# A nanobody against a Mesorhizobium EAL domain-containing protein

Target, an EAL domain-containing protein from Mesorhizobium: MGVQAPVRHLENVAEELVREAFRGSQLGYIVSIKATIAVVRELGPDLSVTDCELVGMIVELATHEGLFIAFDVSES

Starting nanobody, numbered sequentially along the chain: EVQLVESGGGLVQPGGSLRLSCTTSTSLSNIAVVGWYRQAPGKQRELVASILSSGVTDYADSMKGRFTISRDNARNTVFLEMNNLTTEDTAVYYCNAKVRLAPGRHASYWGQGTQVTVSS

The predicted pose of the binder on its target:
């Protein structure tokens, strides 16, 4: 059984903003990664976490909350 | 439709302290984030500190523990306590609120600002 490293305090701010972006979402709701990052950046404009780190948090928290994820990519 | 009123600014000597207040026309429970920003002459507006509805706080690195953001939900007021002020802190200070409209949707409202002047 693996043990994850402790979450740093800067990730606590980012994590709370991701939770705010999900606030009011119903079980089974589909979340957009792009839209969620945009909300987080709007709410926390000086947030130092990278978009890559945010994607990881979004995936983890959406899974925990029973939400599905849509990747905002063009299909040909 | 949401009004924000800043107060508490003024003239202070270097090393002094001020407490700014931001009173909102809506309950703080409707607001996802309240932030304090400042703009010095000839500079861009910058974030100073913010407080999330959860109570989690975020400070710009340049404030280095000199400033404290807090709130009083009963008075619909958010405070910024500023200590050990220097002339570089001279600016107009603005309150901003990110008010919830719908899941994942927010509206941004600004106050008119309050002047802080640090001068010997």
């Amino acid at each position: 059984m693996g043990v994850q490293a402790p979450v740093r305090h800067l990730e606590n701010v980012a994590e709370e903003l991701v939770r705010e972006a999900f606030r009011g979402s119903q079980l089974g709701y589909i979340v957009s990664i792009k839209a969620t990052i945009a909300v987080v950046r709007e709410l926390g404009p000086d947030l130092s976490v990278t978009d890559c780190e945010l994607v990881g948090m979004i995936v983890e928290l959406a899974t925990h909350e029973g939400l599905f994820i849509a990747f905002d990519v063009s299909e040909s | 439709e949401v009004q924000l009123v800043e107060s508490g600014g003024g003239l202070v000597q270097p090393g002094g302290s001020l407490r700014l207040s931001c009173t909102t026309s809506t309950s703080l429970s409707n607001i996802a984030v309240v932030g304090w920003y400042r703009q010095a002459p000839g500079k861009q507006r910058e974030l100073v500190a913010s407080i999330l509805s959860s109570g989690v706080t975020d400070y710009a690195d340049s404030m280095k523990g000199r400033f404290t953001i807090s709130r009083d939900n009963a008075r619909n007021t958010v405070f910024l306590e500023m200590n050990n002020l220097t002339t570089e802190d001279t600016a107009v200070y603005y309150c901003n609120a990110k008010v919830r409209l719908a899941p994942g949707r927010h509206a941004s409202y600004w106050g008119q600002g309050t002047q802080v002047t640090v001068s010997s």

All structures and binding outcomes here were computed, not measured.

## CDR1 and CDR2 along the target helix

In step 1, where A32P (CDR1) was made with S54T and V56L (CDR2), predicted affinity climbed. P32 kept alanine's contact with target E20, and L56 kept valine's with target V13 and E16. T54 rested against target E16, which serine had only grazed. Elsewhere, binder L52 reached target V13, P103 reached target S25, and G104 gained a backbone hydrogen bond with target A21. A snugger fit may explain the gain, though no swap could be credited alone. This design became the reference.

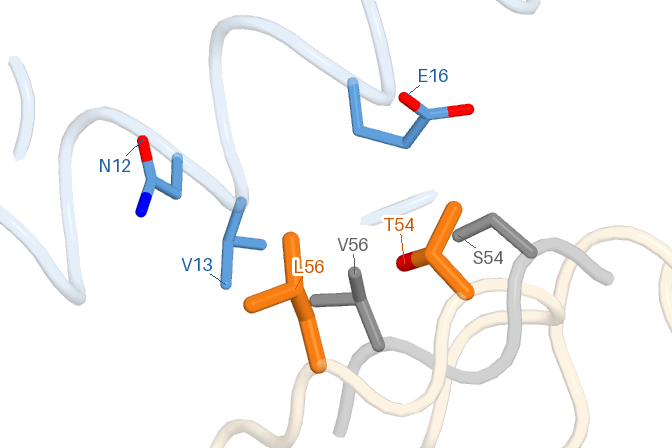
V56L and S54T near target N12, V13 and E16, with old side chains gray, new ones orange and target residues blue. Only one of the repeated predictions is pictured each time, with dashes for its possible hydrogen bonds; the text goes by what most predictions agree on, which may be fewer bonds.

With P32D and L52W in step 2, the modelled hold on the target loosened sharply, and no reliable pose emerged. Aspartate may have been repelled by target E20, while tryptophan may have been too bulky for leucine's place against target V13, E16 and L17. The reference stayed.

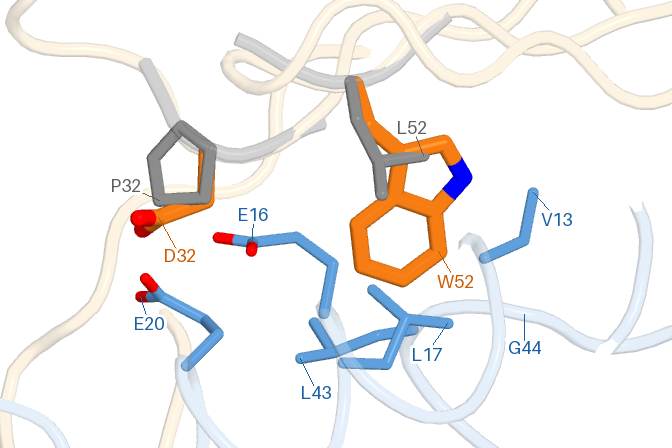
L52W and P32D laid onto the earlier design's pose, near target V13, E16, L17 and E20.

When step 3 made P32Y, D58M (CDR2) and P103S (CDR3), the binder was expected to bind much worse. Y32 added hydrogen bonds to target E16 and touched L17 and L43, and M58 met target V13 and G44. However, S103 scarcely reached the target loop where proline had rested on G24 and S25, and the step 1 gains at binder L52 and G104 vanished. The new contacts evidently did not compensate, and the swaps were dropped.

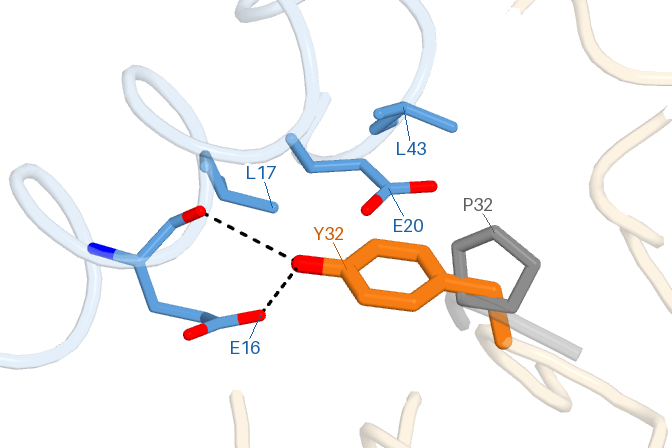
P32Y beside target E16, L17, E20 and L43.

For step 4, which combined P32R, L52S and L56V, the prediction in brief was much worse. The complex could not be placed with confidence, and the reference stood. The starting design had accommodated V56, so suspicion fell on the long arginine at 32 or on serine, too small and polar to cover target V13 and L17.

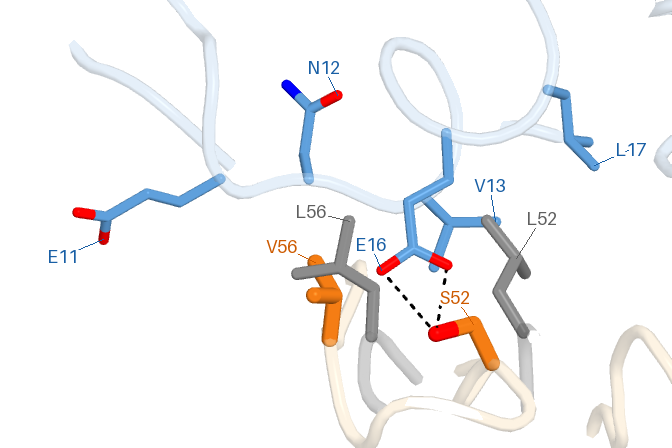
L56V and L52S near target N12, V13, E16 and L17.

## CDR3 and its neighbors, from target E20 to L43

Step 5's CDR3 swaps, R100K, P103K and G104P, likely disfavored complex formation strongly. K100 bonded to the backbone of target R23 but lost arginine's salt bridge with E20, while staying near R23's like charge. K103 touched only target G24. P104, lacking an amide hydrogen, lay against target S25 without glycine's bond to A21. Losing these polar links plausibly explained the result, and nothing was kept.

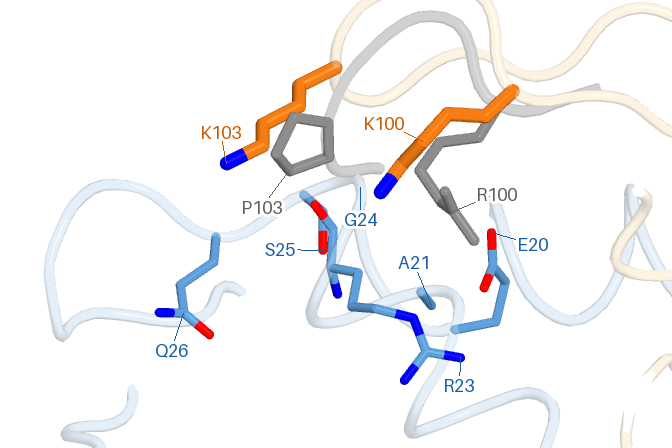
P103K and R100K near target E20, R23, G24 and S25.

Where step 6 made V33S (CDR1), L52V and K98R (CDR3), computed affinity fell steeply, leaving no trustworthy pose. In the reference, which was retained, V33 brushed target L17 and L43, and K98 lay against target E42 and L43. Shortening L52 and making position 33 polar may have weakened the hydrophobic contact, though the arginine could also have contributed.

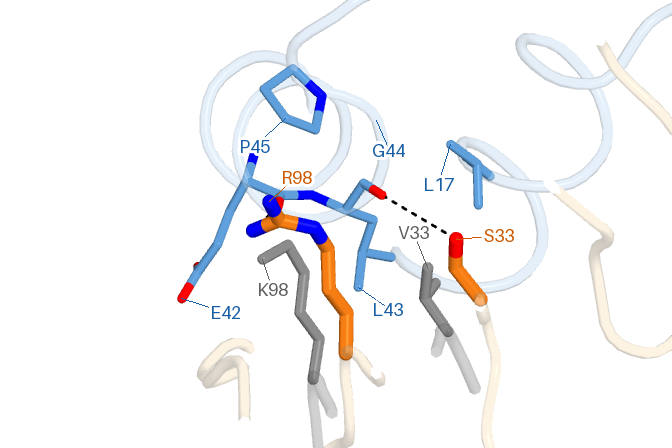
K98R and V33S near target L17, E42 and L43.

With R100Y, P103E and H106N in step 7, all in CDR3, the predicted hold weakened greatly, and the variant was set aside without a dependable pose. Binder R100 and H106 had both bonded to target E20. Tyrosine could not supply the salt bridge, and the shorter asparagine may not have reached the carboxylate.

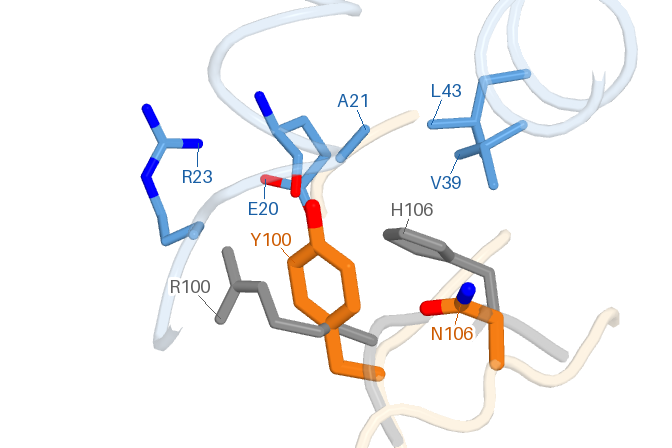
H106N and R100Y laid onto the earlier design's pose, near target E20, R23 and L43.

## CDR2 between the helix and target loop G44–L47

When step 8 made T57V and D58Y, the binder was predicted to bind better. D58 had only skimmed target D46 and L47. Y58 nestled against target L10, V13, G44 and L47 and hydrogen-bonded to the backbone of P45. V57 gained a backbone hydrogen bond to target H9, while the binder's framework L47 left target D46. Tyrosine seemed suited to this largely nonpolar patch, offering a broad ring with a polar tip. This design became the new reference.

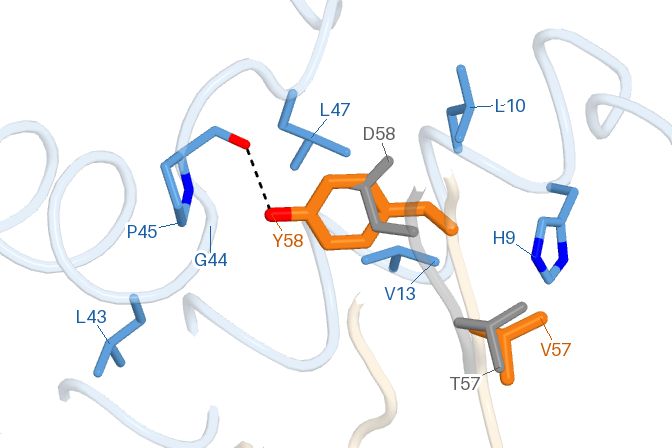
D58Y and T57V near target H9, L10, V13, G44, P45 and L47.

The computed verdict on step 9, with T54R, R100L and P103E, was much worse. R54 formed a salt bridge with target E16, but L100 traded the one with E20 for simple contact with E20 and L43, and E103 hardly met target G24. Binder G104 and H106 also lost their hydrogen bonds. The new charge pair apparently could not offset a disrupted CDR3, and the reference was unchanged.

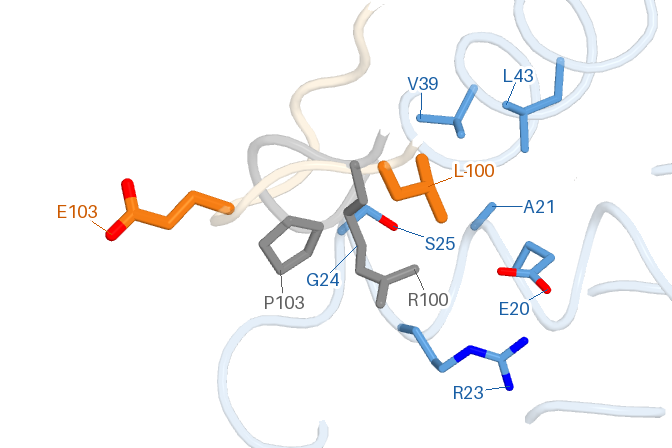
R100L and P103E near target E20, R23, G24 and L43.

Step 10's V33E and Y58M likely disfavored complex formation and were not adopted. M58 still touched target V13 and G44 but gave up L10, L47 and the bond to P45, so it seemed only a partial substitute for the ring. E33 placed a charge against nonpolar target L43, another possible cost.

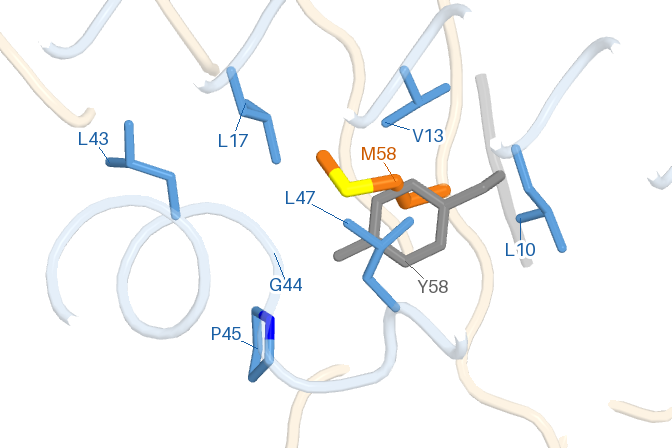
Y58M near target L10, V13, G44, P45 and L47.

Where step 11 made L56R and Y58D, predicted affinity dropped sharply. R56 kept leucine's contacts with target N12 and V13 and added E16, without a salt bridge. D58 only grazed target L47, and binder V57 lost its bond to target H9. Vacating the tyrosine's patch was the likelier cause, and the reference remained.

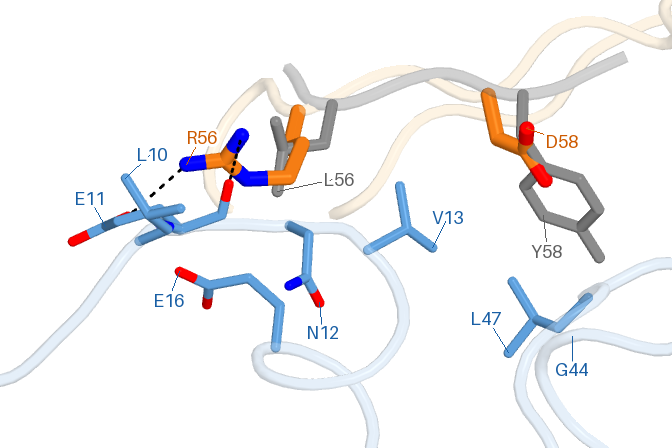
L56R and Y58D near target L10, N12, V13, E16 and L47.

## CDR3 and CDR2 across the site

With V57P and G104F in step 12, the modelled hold was essentially unchanged, so the reference stayed. Both positions kept their backbone hydrogen bonds, to target H9 and A21 respectively, suggesting that the main chain mattered most there. F104 also lay against target A21, F22, Y29, V31, T36 and V39. The contacts did not explain why this brought no gain.

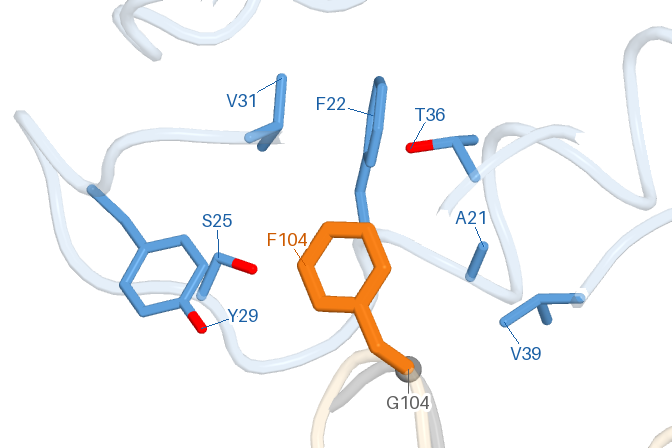
G104F among target A21, F22, Y29, V31, T36 and V39.

When step 13 made Y58D and H106F, the binder was expected to bind far worse, and neither swap was kept. D58 again surrendered the tyrosine's close contacts, and binder V57's bond to target H9 disappeared. F106 added contact with target A21 and V39 but could not hydrogen-bond to E20 as histidine had. Because Y58D also featured in step 11, the phenylalanine's own effect remained uncertain.

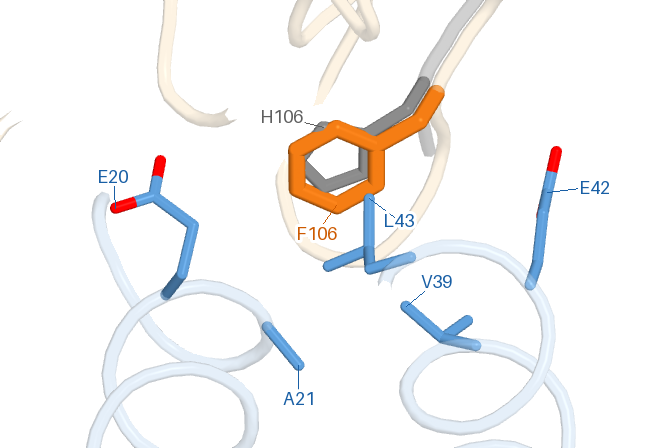
H106F near target E20, A21, V39 and L43.

Step 14 combined T54K and Y59Q in CDR2 with K98L, and the prediction, in a word, was worse. K54 formed a salt bridge with target E16 but approached positively charged R23. L98 kept target L43 and lost E42, while position 59 made no lasting contact before or after. Binder Y58 gained bonds to the target backbone, and L52 lost target V13. With no clear single cause, the reference stood.

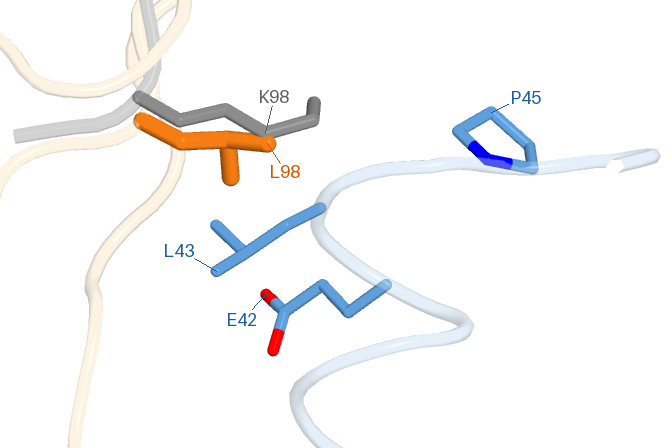
K98L near target E42, L43 and P45.

K98M and R100D in step 15 likely disfavored complex formation strongly and were discarded. M98 touched target L43 but no longer E42. D100 held no lasting contact, plausibly because target E20 repelled it. The pose shifted, and the loss reached CDR2, where V57 and Y58 gave up their bonds to target H9 and P45.

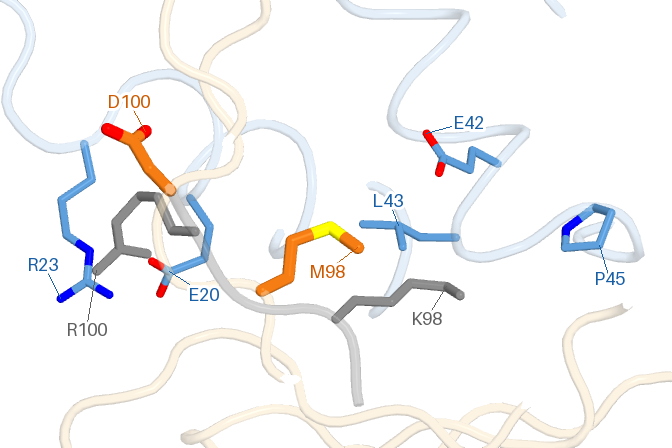
K98M and R100D near target E20, R23, E42 and L43.

Where step 16 made L52R and L56V, computed affinity fell steeply, and no credible pose was found. Arginine might have paired with target E16, but it probably fitted poorly against nonpolar V13 and L17. Every variant that replaced L52 had lacked a reliable pose, although each carried other swaps too.

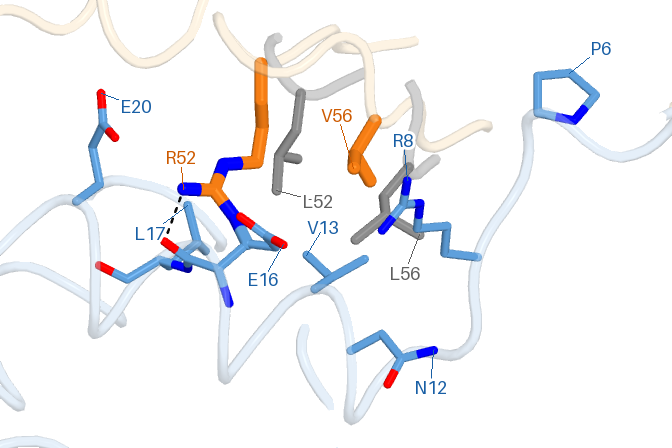
L52R and L56V near target N12, V13, E16 and L17.

## The whole interface

The best design was the reference from step 8, carrying A32P, S54T, V56L, T57V and D58Y. It was predicted to bind far better than the start, with a confidently modelled interface.

Final sequence: EVQLVESGGGLVQPGGSLRLSCTTSTSLSNIPVVGWYRQAPGKQRELVASILSTGLVYYADSMKGRFTISRDNARNTVFLEMNNLTTEDTAVYYCNAKVRLAPGRHASYWGQGTQVTVSS

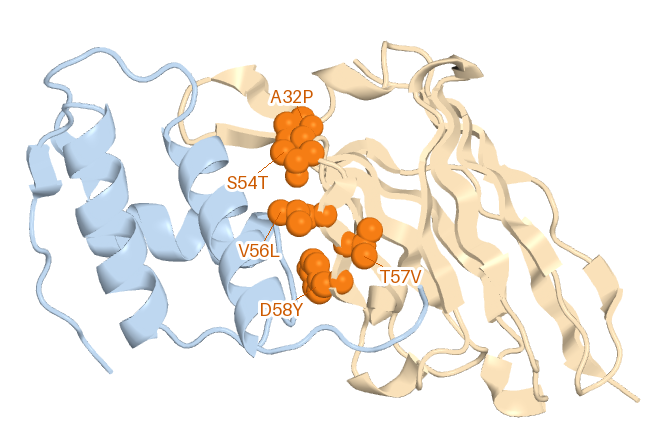
The final complex, with the target pale blue, the binder pale orange and side chains that differ from the start as orange spheres.

The predictions favored a CDR2 that covered the target's nonpolar surface: leucine at 52 against V13 and L17, supported by T54 and L56, and tyrosine at 58 bridging L10 and V13 to the G44–L47 loop. In CDR1, compact P32 suited the space beside target E20.

In CDR3, they favored R100 and H106 as polar partners for target E20, P103 against target G24 and S25, and K98 beside target E42 and L43. Positions 57 and 104 contributed backbone hydrogen bonds and tolerated proline and phenylalanine, respectively, when swapped together.

Since swaps always came in groups, individual effects remained inferences. Still, the predictions argued against replacing L52, shrinking Y58, placing acids near target E20, or sacrificing established hydrogen bonds and salt bridges for extra contacts elsewhere.